Student: The binding site on this target, a DUF2153 domain-containing protein from Thermoprotei, has a lone tryptophan among its mostly helical residues. How does an 89-residue minibinder meet that surface?

Target: MSEFVKLFAANLTNWVEAQKAFLDTVEAVEKNLENADRLELILTTRAAFSHMVKTIEAFDKWLQDPFIVGHMPREMLLDVQRSVWEILKKLLELDIRHTTAFRDMLLKLSEDGKLNPVFFMPRGEQKPEERFRVSY

Starting binder: MSEEEELEKFQKEILLHRLFTKLLKFLLRLIGEGKYLKYEEFAEAFKEEMEEDIKKGKVSEEDVEEILEERKDEYKEIMELYFKYVYGR

Structure prediction before any mutation:
Amino acid sequence: MSEFVKLFAANLTNWVEAQKAFLDTVEAVEKNLENADRLELILTTRAAFSHMVKTIEAFDKWLQDPFIVGHMPREMLLDVQRSVWEILKKLLELDIRHTTAFRDMLLKLSEDGKLNPVFFMPRGEQKPEERFRVSY
Amino acid sequence: MSEEEELEKFQKEILLHRLFTKLLKFLLRLIGEGKYLKYEEFAEAFKEEMEEDIKKGKVSEEDVEEILEERKDEYKEIMELYFKYVYGR
Repeated sequence: MSEFVKLFAANLTNWVEAQKAFLDTVEAVEKNLENADRLELILTTRAAFSHMVKTIEAFDKWLQDPFIVGHMPREMLLDVQRSVWEILKKLLELDIRHTTAFRDMLLKLSEDGKLNPVFFMPRGEQKPEERFRVSY
Repeated sequence: MSEEEELEKFQKEILLHRLFTKLLKFLLRLIGEGKYLKYEEFAEAFKEEMEEDIKKGKVSEEDVEEILEERKDEYKEIMELYFKYVYGR
């Protein structure tokens, strides 16, 4: 195996481990937050989606380079896809759980007459710009 | 297997990876909008999303069908997570 292929494989492995560490950080934040911080957790999880999408797009750009394609071990492509799916599934579980809980909280506040009408605006109907693009 | 056949197979895997990326971006956009579609509705919506790329010849309709079928069980798994938290609590 050429030194370039070894270095490239090591860089991809490090990238996968960094995504797993980022997920661990999000899960740790979940354990330490009060219910009042739920919106922050949802936003942090969605920032993780944007980071993952940007990283996958960067990987796709590497795959357009004939030199990279000619030297890449085929099994590495499959390993990256499997790791991405595993991380995505855990991030989606966090997002679904906490978005659902936040919605239920807003509905309860509405029933109690404590809700500002702005809270009923669906997130996707506001300006849905840049939500899944990297901003850090 | 000949080297030609091996190269064509690897190029197909790269194409399917690009489609996987587009499918993930589309799925995450829908989830961000609160849209948790049944698989059949999601597949139809994704084909519409890819319509311009199909017209331009960047991907074939068969490739889009292939990635949708390949990811069908994974998509349904995500929708089961949604039902778990909406109904099962």

Tutor: Mainly through its first and third helices, with the third lying against that tryptophan, target Trp85. All structures and outcomes here are computed predictions, untested by experiment. Each mutant carries edits to the binder and is compared with the parent, the best design so far.

Student: Take Arg18 to Ser with Leu81 to Val. Arg18, in helix 1, grazes target Asp60 and Leu63, while Leu81, in helix 3, rests against target Glu93. True or false: this mutant binds less tightly than the parent.

Tutor: False; predicted binding is roughly equal, so the parent stays. Ser18 hydrogen-bonds to target Asp60, and Val81 touches target Glu93 and Ile96. Keeping one position polar and the other hydrophobic may explain the tolerance.

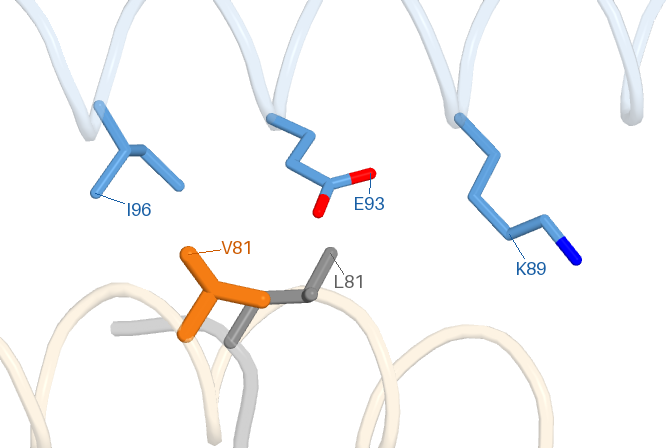
Leu81 to Val, with the old side chain gray, the new one orange, and target Lys89, Glu93 and Ile96 blue. Each close-up shows one of several predicted models, with close polar atoms joined by dashes; the text follows the consensus of the predictions, so the two can differ.

Student: Binder Leu24, in helix 1, touches target Leu88. How does Leu24 to Val fare?

Tutor: Far better in the predictions, and it becomes the parent. Val24 contacts target Ile56 and Trp85 as well as Leu88, and binder Arg18 gains a salt bridge to target Asp60. The shorter side chain probably lets the helix settle closer.

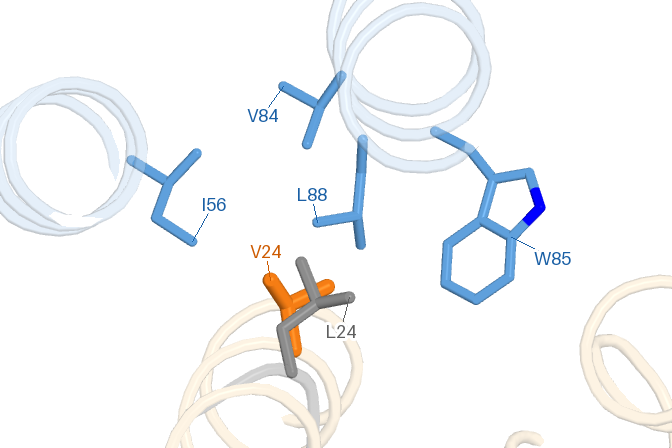
Leu24 to Val beside target Ile56, Val84, Trp85 and Leu88.

Student: A turn away, binder Phe20 lies against target Gln81, Val84 and Trp85. Does Phe20 to Ile disrupt association?

Tutor: Yes, predicted association is severely disrupted. Ile20 only brushes Trp85, and binder Arg71 loses its hydrogen bond to target Gln81. Isoleucine is hydrophobic too, but apparently cannot cover the surface that the broad ring does.

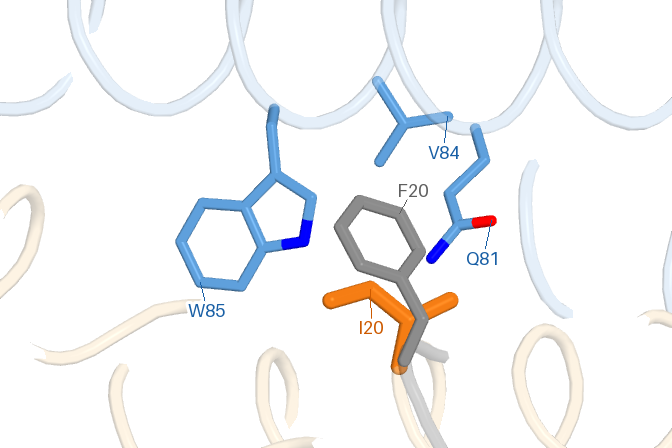
Phe20 to Ile beside target Gln81, Val84 and Trp85.

Student: Farther along helix 1, Leu28 meets target Phe49 and Leu88. Does Leu28 to Ile improve complementarity?

Tutor: Yes, modelled binding improves, and the edit is kept. Ile28 retains both contacts and adds target Val53. Branching nearer the backbone seems to suit this hydrophobic patch.

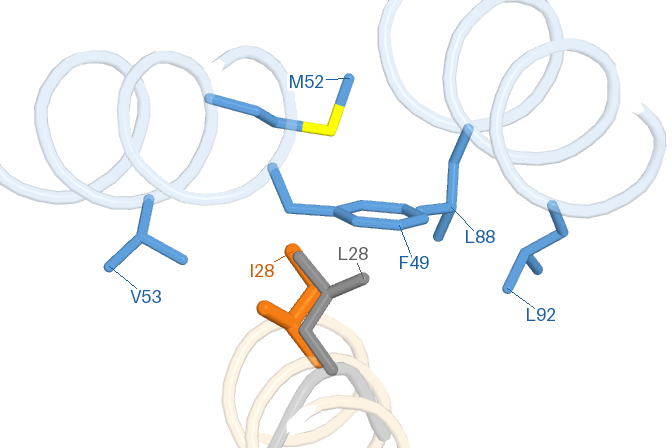
Leu28 to Ile among target Phe49, Met52, Val53 and Leu88.

Student: Arg18 to Phe replaces the binder residue now salt-bridged to target Asp60. True or false: binding weakens.

Tutor: True, it is predicted to weaken, so Arg18 stays. Phe18 hardly reaches Asp60, and the bridge is gone. A nonpolar ring is probably a poor partner for that carboxylate.

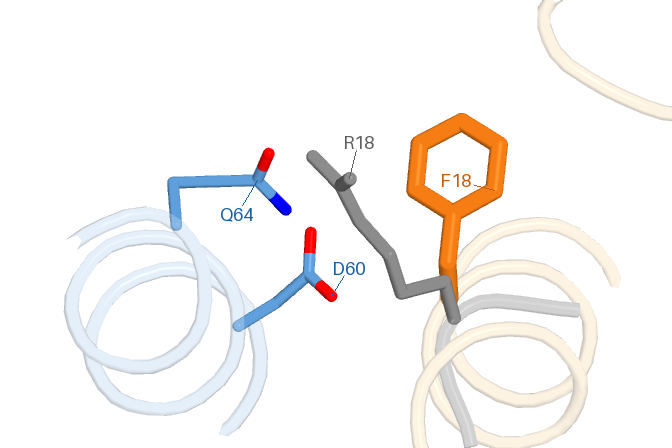
Arg18 to Phe near target Asp60 and Gln64.

Student: In helix 3, Arg71 touches target Trp85 and Tyr82 touches target Ile96. How does Arg71 to Ser with Tyr82 to Phe compare with the parent?

Tutor: About equally, by prediction, and neither edit is kept. Each new residue retains its predecessor's partner, suggesting that the arginine's charge and the tyrosine's hydroxyl add little here.

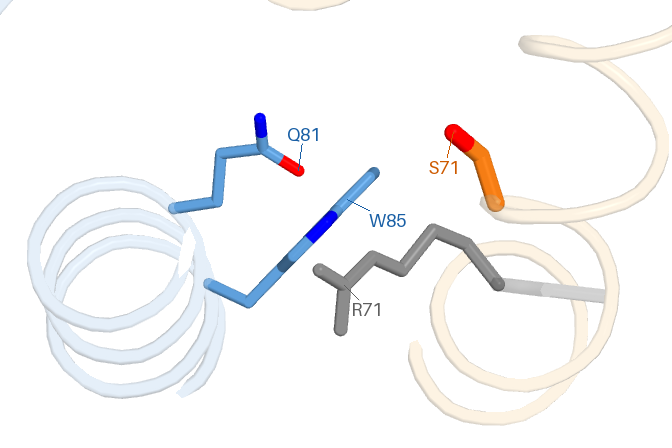
Arg71 to Ser near target Gln81 and Trp85.

Student: Lys9, in helix 1, has no lasting target contact, while Glu74, in helix 3, leans on target Trp85 and hydrogen-bonds to it. Does Lys9 to Glu with Glu74 to Asp disrupt association?

Tutor: No, computed association is strongly promoted, and this mutant becomes the parent. Asp74 keeps the Trp85 interactions and adds a salt bridge to target Lys89. Glu9 just skims target Arg74. The shorter acid may sit better beside Lys89, and reversing the charge near Arg74 may ease repulsion, but their contributions cannot be separated.

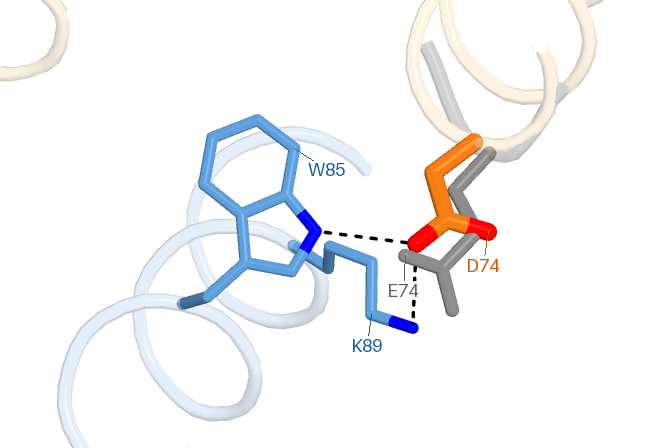
Glu74 to Asp beside target Trp85 and Lys89.

Student: Phe10, early in helix 1, nestles against target Val69, Arg74 and Leu77. Does Phe10 to Gln improve the fit?

Tutor: No, predicted binding worsens greatly. Gln10 hydrogen-bonds to the backbone of Val69 but gives up the ring's packing. That polar bond seems a poor trade for buried nonpolar surface.

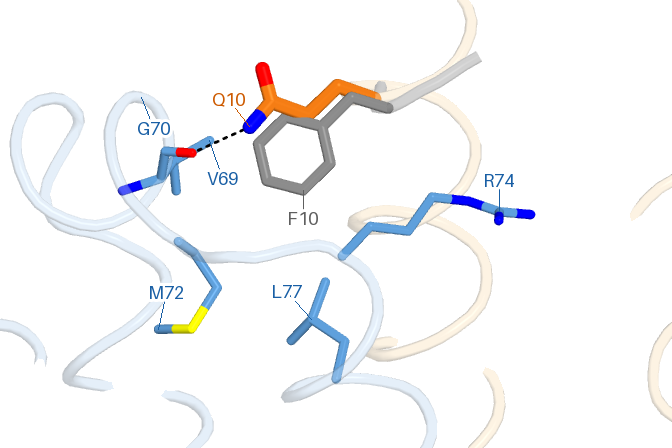
Phe10 to Gln near target Val69, Arg74 and Leu77.

Student: Binder Ile28 now sits among target Phe49, Met52, Val53 and Leu88. True or false: Ile28 to Arg binds less tightly.

Tutor: True, it is expected to bind less tightly. Arg28 hydrogen-bonds to target Ser50 and the backbone of target Arg46, and still touches Phe49 and Val53, but leaves Met52 and Leu88. Its charged tip likely draws it toward polar partners, leaving the hydrophobic patch underfilled.

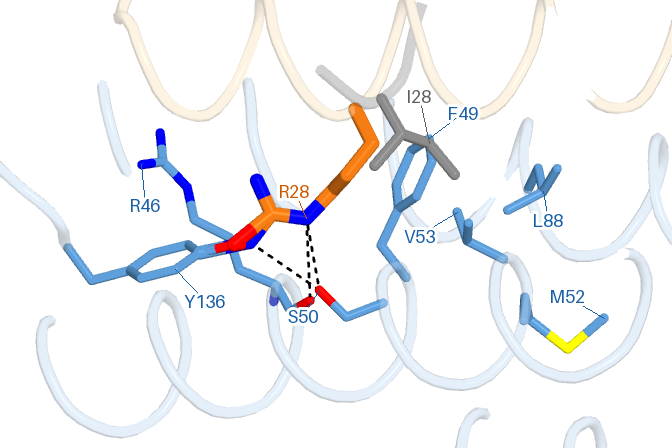
Ile28 to Arg with target Arg46, Phe49, Ser50 and Val53.

Student: Suppose Ile28 to Phe, in that same patch, comes with Tyr85 to Phe in helix 3, where the tyrosine touches target Ile96 and Thr100. How does that fare?

Tutor: Far worse, the predictions say. Phe28 contacts target Phe49, Ser50 and Val53 but misses Met52 and Leu88. Phe85 keeps the tyrosine's partners and adds target Arg97. A ring may fit badly at position 28, although neither edit is tested alone.

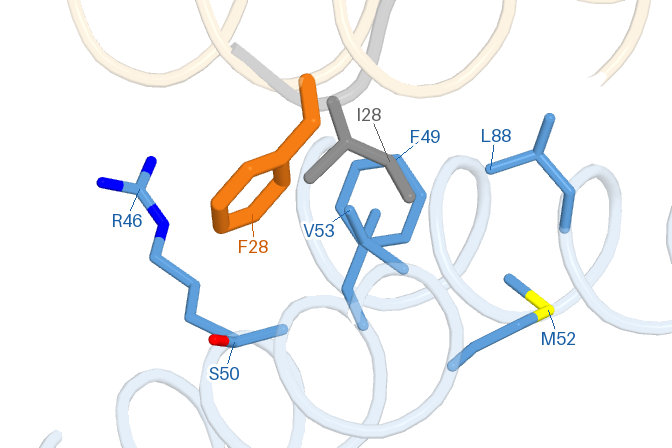
Ile28 to Phe with target Phe49, Ser50, Met52, Val53 and Leu88.

Student: Ile28 to Leu restores the starting residue at that patch. Does it disrupt association?

Tutor: Yes, modelled association suffers greatly, so Ile28 stays. Leu28 touches target Phe49 and Leu88 but loses Met52 and Val53. Since leucine and isoleucine are isomers, shape appears to matter here beyond hydrophobicity.

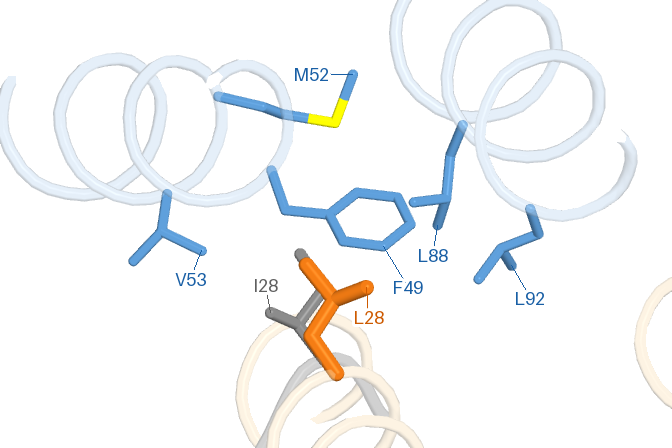
Ile28 to Leu among target Phe49, Met52, Val53 and Leu88.

Student: In helix 1, Ile14 touches target Val69, while Lys25 lies along target Val53 and Ile56 and forms a salt bridge with Glu57. Does Ile14 to Leu with Lys25 to Ala improve complementarity?

Tutor: No, computed binding worsens. Leu14 adds target Leu63 and Leu77, but Ala25 retains only Val53. Losing the lysine's charge and long stem may outweigh the gain, though either edit could contribute.

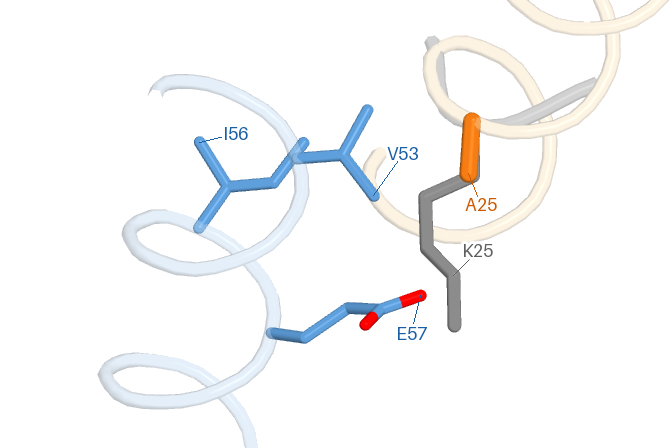
Lys25 to Ala beside target Val53, Ile56 and Glu57.

Student: Phe10 to Arg replaces the binder's ring against target Val69, Arg74 and Leu77. True or false: this loosens binding.

Tutor: True, predicted binding is much weaker. Arg10 makes only glancing contact with target Val69, Gly70 and His71. The lost packing probably hurts, and a positive charge near target Arg74 may add to the cost.

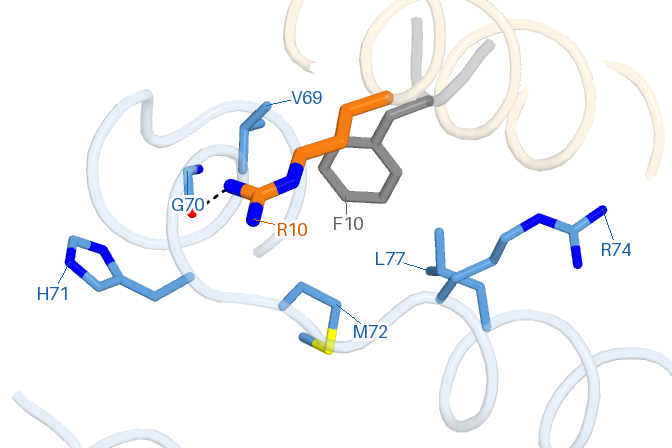
Phe10 to Arg near target Val69, Gly70, His71 and Arg74.

Student: Binder Leu81 still rests against target Glu93. How does Leu81 to Ala fare?

Tutor: It is predicted to fare far worse. Ala81 scarcely reaches Glu93. Valine is tolerated here in the earlier double mutant, so the position seems to need more than a methyl group to cover the glutamate's nonpolar stem.

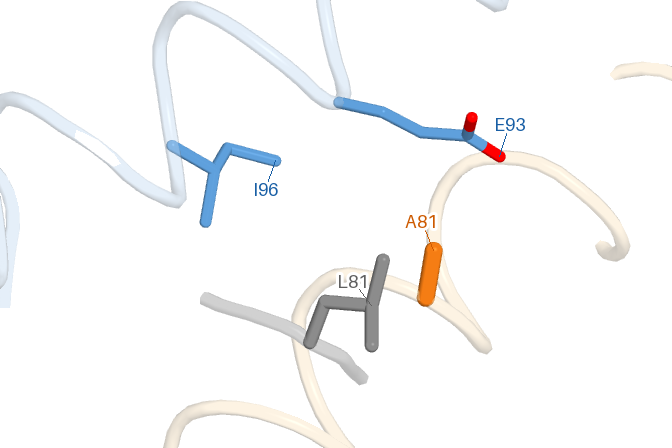
Leu81 to Ala beside target Glu93 and Ile96.

Student: Phe10 to Tyr adds a hydroxyl to the ring that meets target Val69, Arg74 and Leu77. Is association disrupted?

Tutor: Yes, in the predictions, though less than with glutamine or arginine. Tyr10 loses those contacts and merely brushes target Met72. The patch may have no good place for a hydroxyl, which would displace the ring.

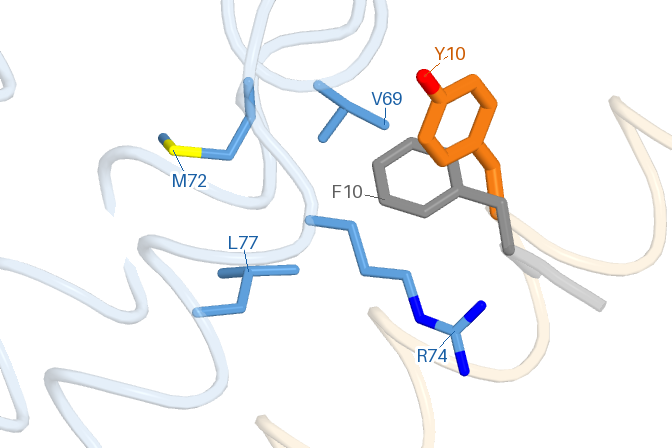
Phe10 to Tyr near target Val69, Met72, Arg74 and Leu77.

Student: In this parent, Arg18 hydrogen-bonds to the backbone of target Leu63. Does Arg18 to Ile improve the fit?

Tutor: No, modelled binding worsens. Ile18 finds no lasting partner on the target. With phenylalanine also unfavorable and serine tolerated in a double mutant, this position seems to prefer a hydrogen-bond donor.

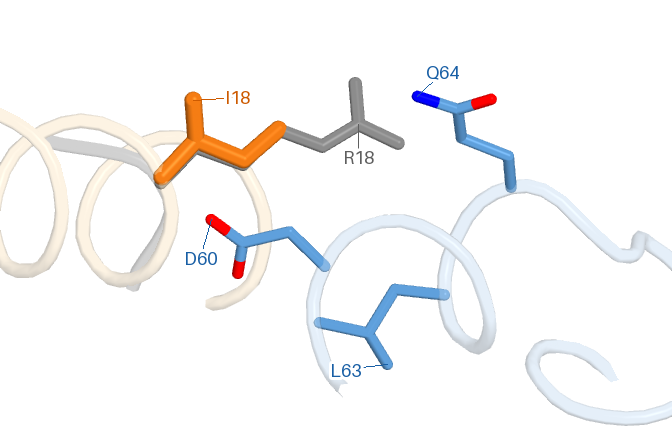
Arg18 to Ile near target Asp60, Leu63 and Gln64.

Student: Binder Glu9 grazes target Arg74, and Met79, in helix 3, grazes target Ile96. True or false: Glu9 to Asp with Met79 to Phe binds less tightly.

Tutor: True, and the predicted loss is large. Asp9 still only skims Arg74, and Phe79 makes no consistent target contact. Elsewhere, hydrogen bonds from binder Arg18 to target Leu63 and from binder Tyr36 to target Arg46 disappear. The edited residues' own contacts do not explain so large a drop, and neither edit can be singled out.

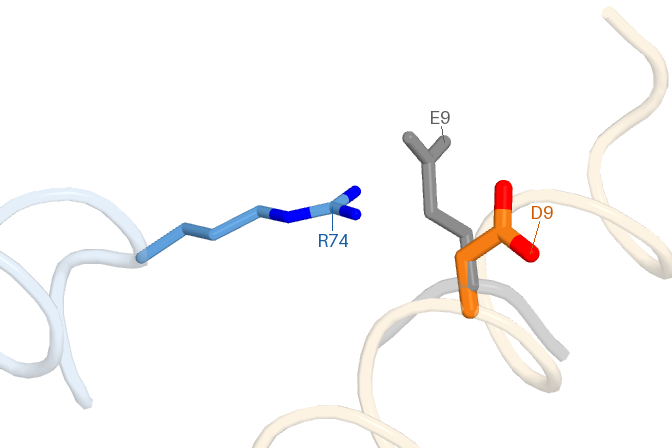
Glu9 to Asp near target Arg74.

Student: Which design comes out best overall?

Tutor: The current parent, which carries Lys9 to Glu, Leu24 to Val, Leu28 to Ile and Glu74 to Asp. It is predicted to bind far better than the starting design, and its interface is modelled with confidence.

Final binder: MSEEEELEEFQKEILLHRLFTKLVKFLIRLIGEGKYLKYEEFAEAFKEEMEEDIKKGKVSEEDVEEILEERKDDYKEIMELYFKYVYGR

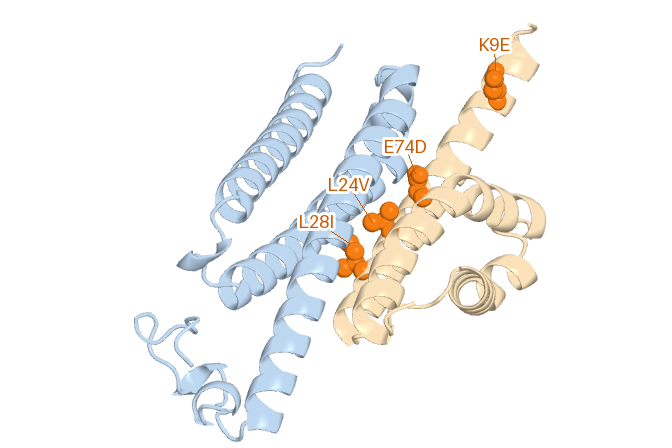
The final complex, with the target pale blue, the binder pale orange, and side chains that differ from the start as orange spheres.

Student: So what does this target want from a binder?

Tutor: The predictions favor a closely fitted hydrophobic face on helix 1. That means Phe10 against target Val69, Arg74 and Leu77, Phe20 against target Val84 and Trp85, and the beta-branched Val24 and Ile28 on the surface formed by target Phe49, Met52, Val53, Ile56 and Leu88. Alongside these, they favor a hydrogen-bond donor at binder position 18 and possibly Lys25 opposite target Glu57.

On helix 3, they favor leucine or valine at position 81, against target Glu93. They also favor binder Asp74, beside target Trp85 and Lys89, together with Glu9 on helix 1, although that benefit is seen only for the pair.

They argue against polar groups at binder position 10, trading the ring at 20 for isoleucine, nonpolar residues at 18, leucine at 24 and alanine at 81. At 28, they disfavor leucine, arginine and perhaps phenylalanine. On these hydrophobic patches, a new hydrogen bond is not predicted to make up for a side chain that fits.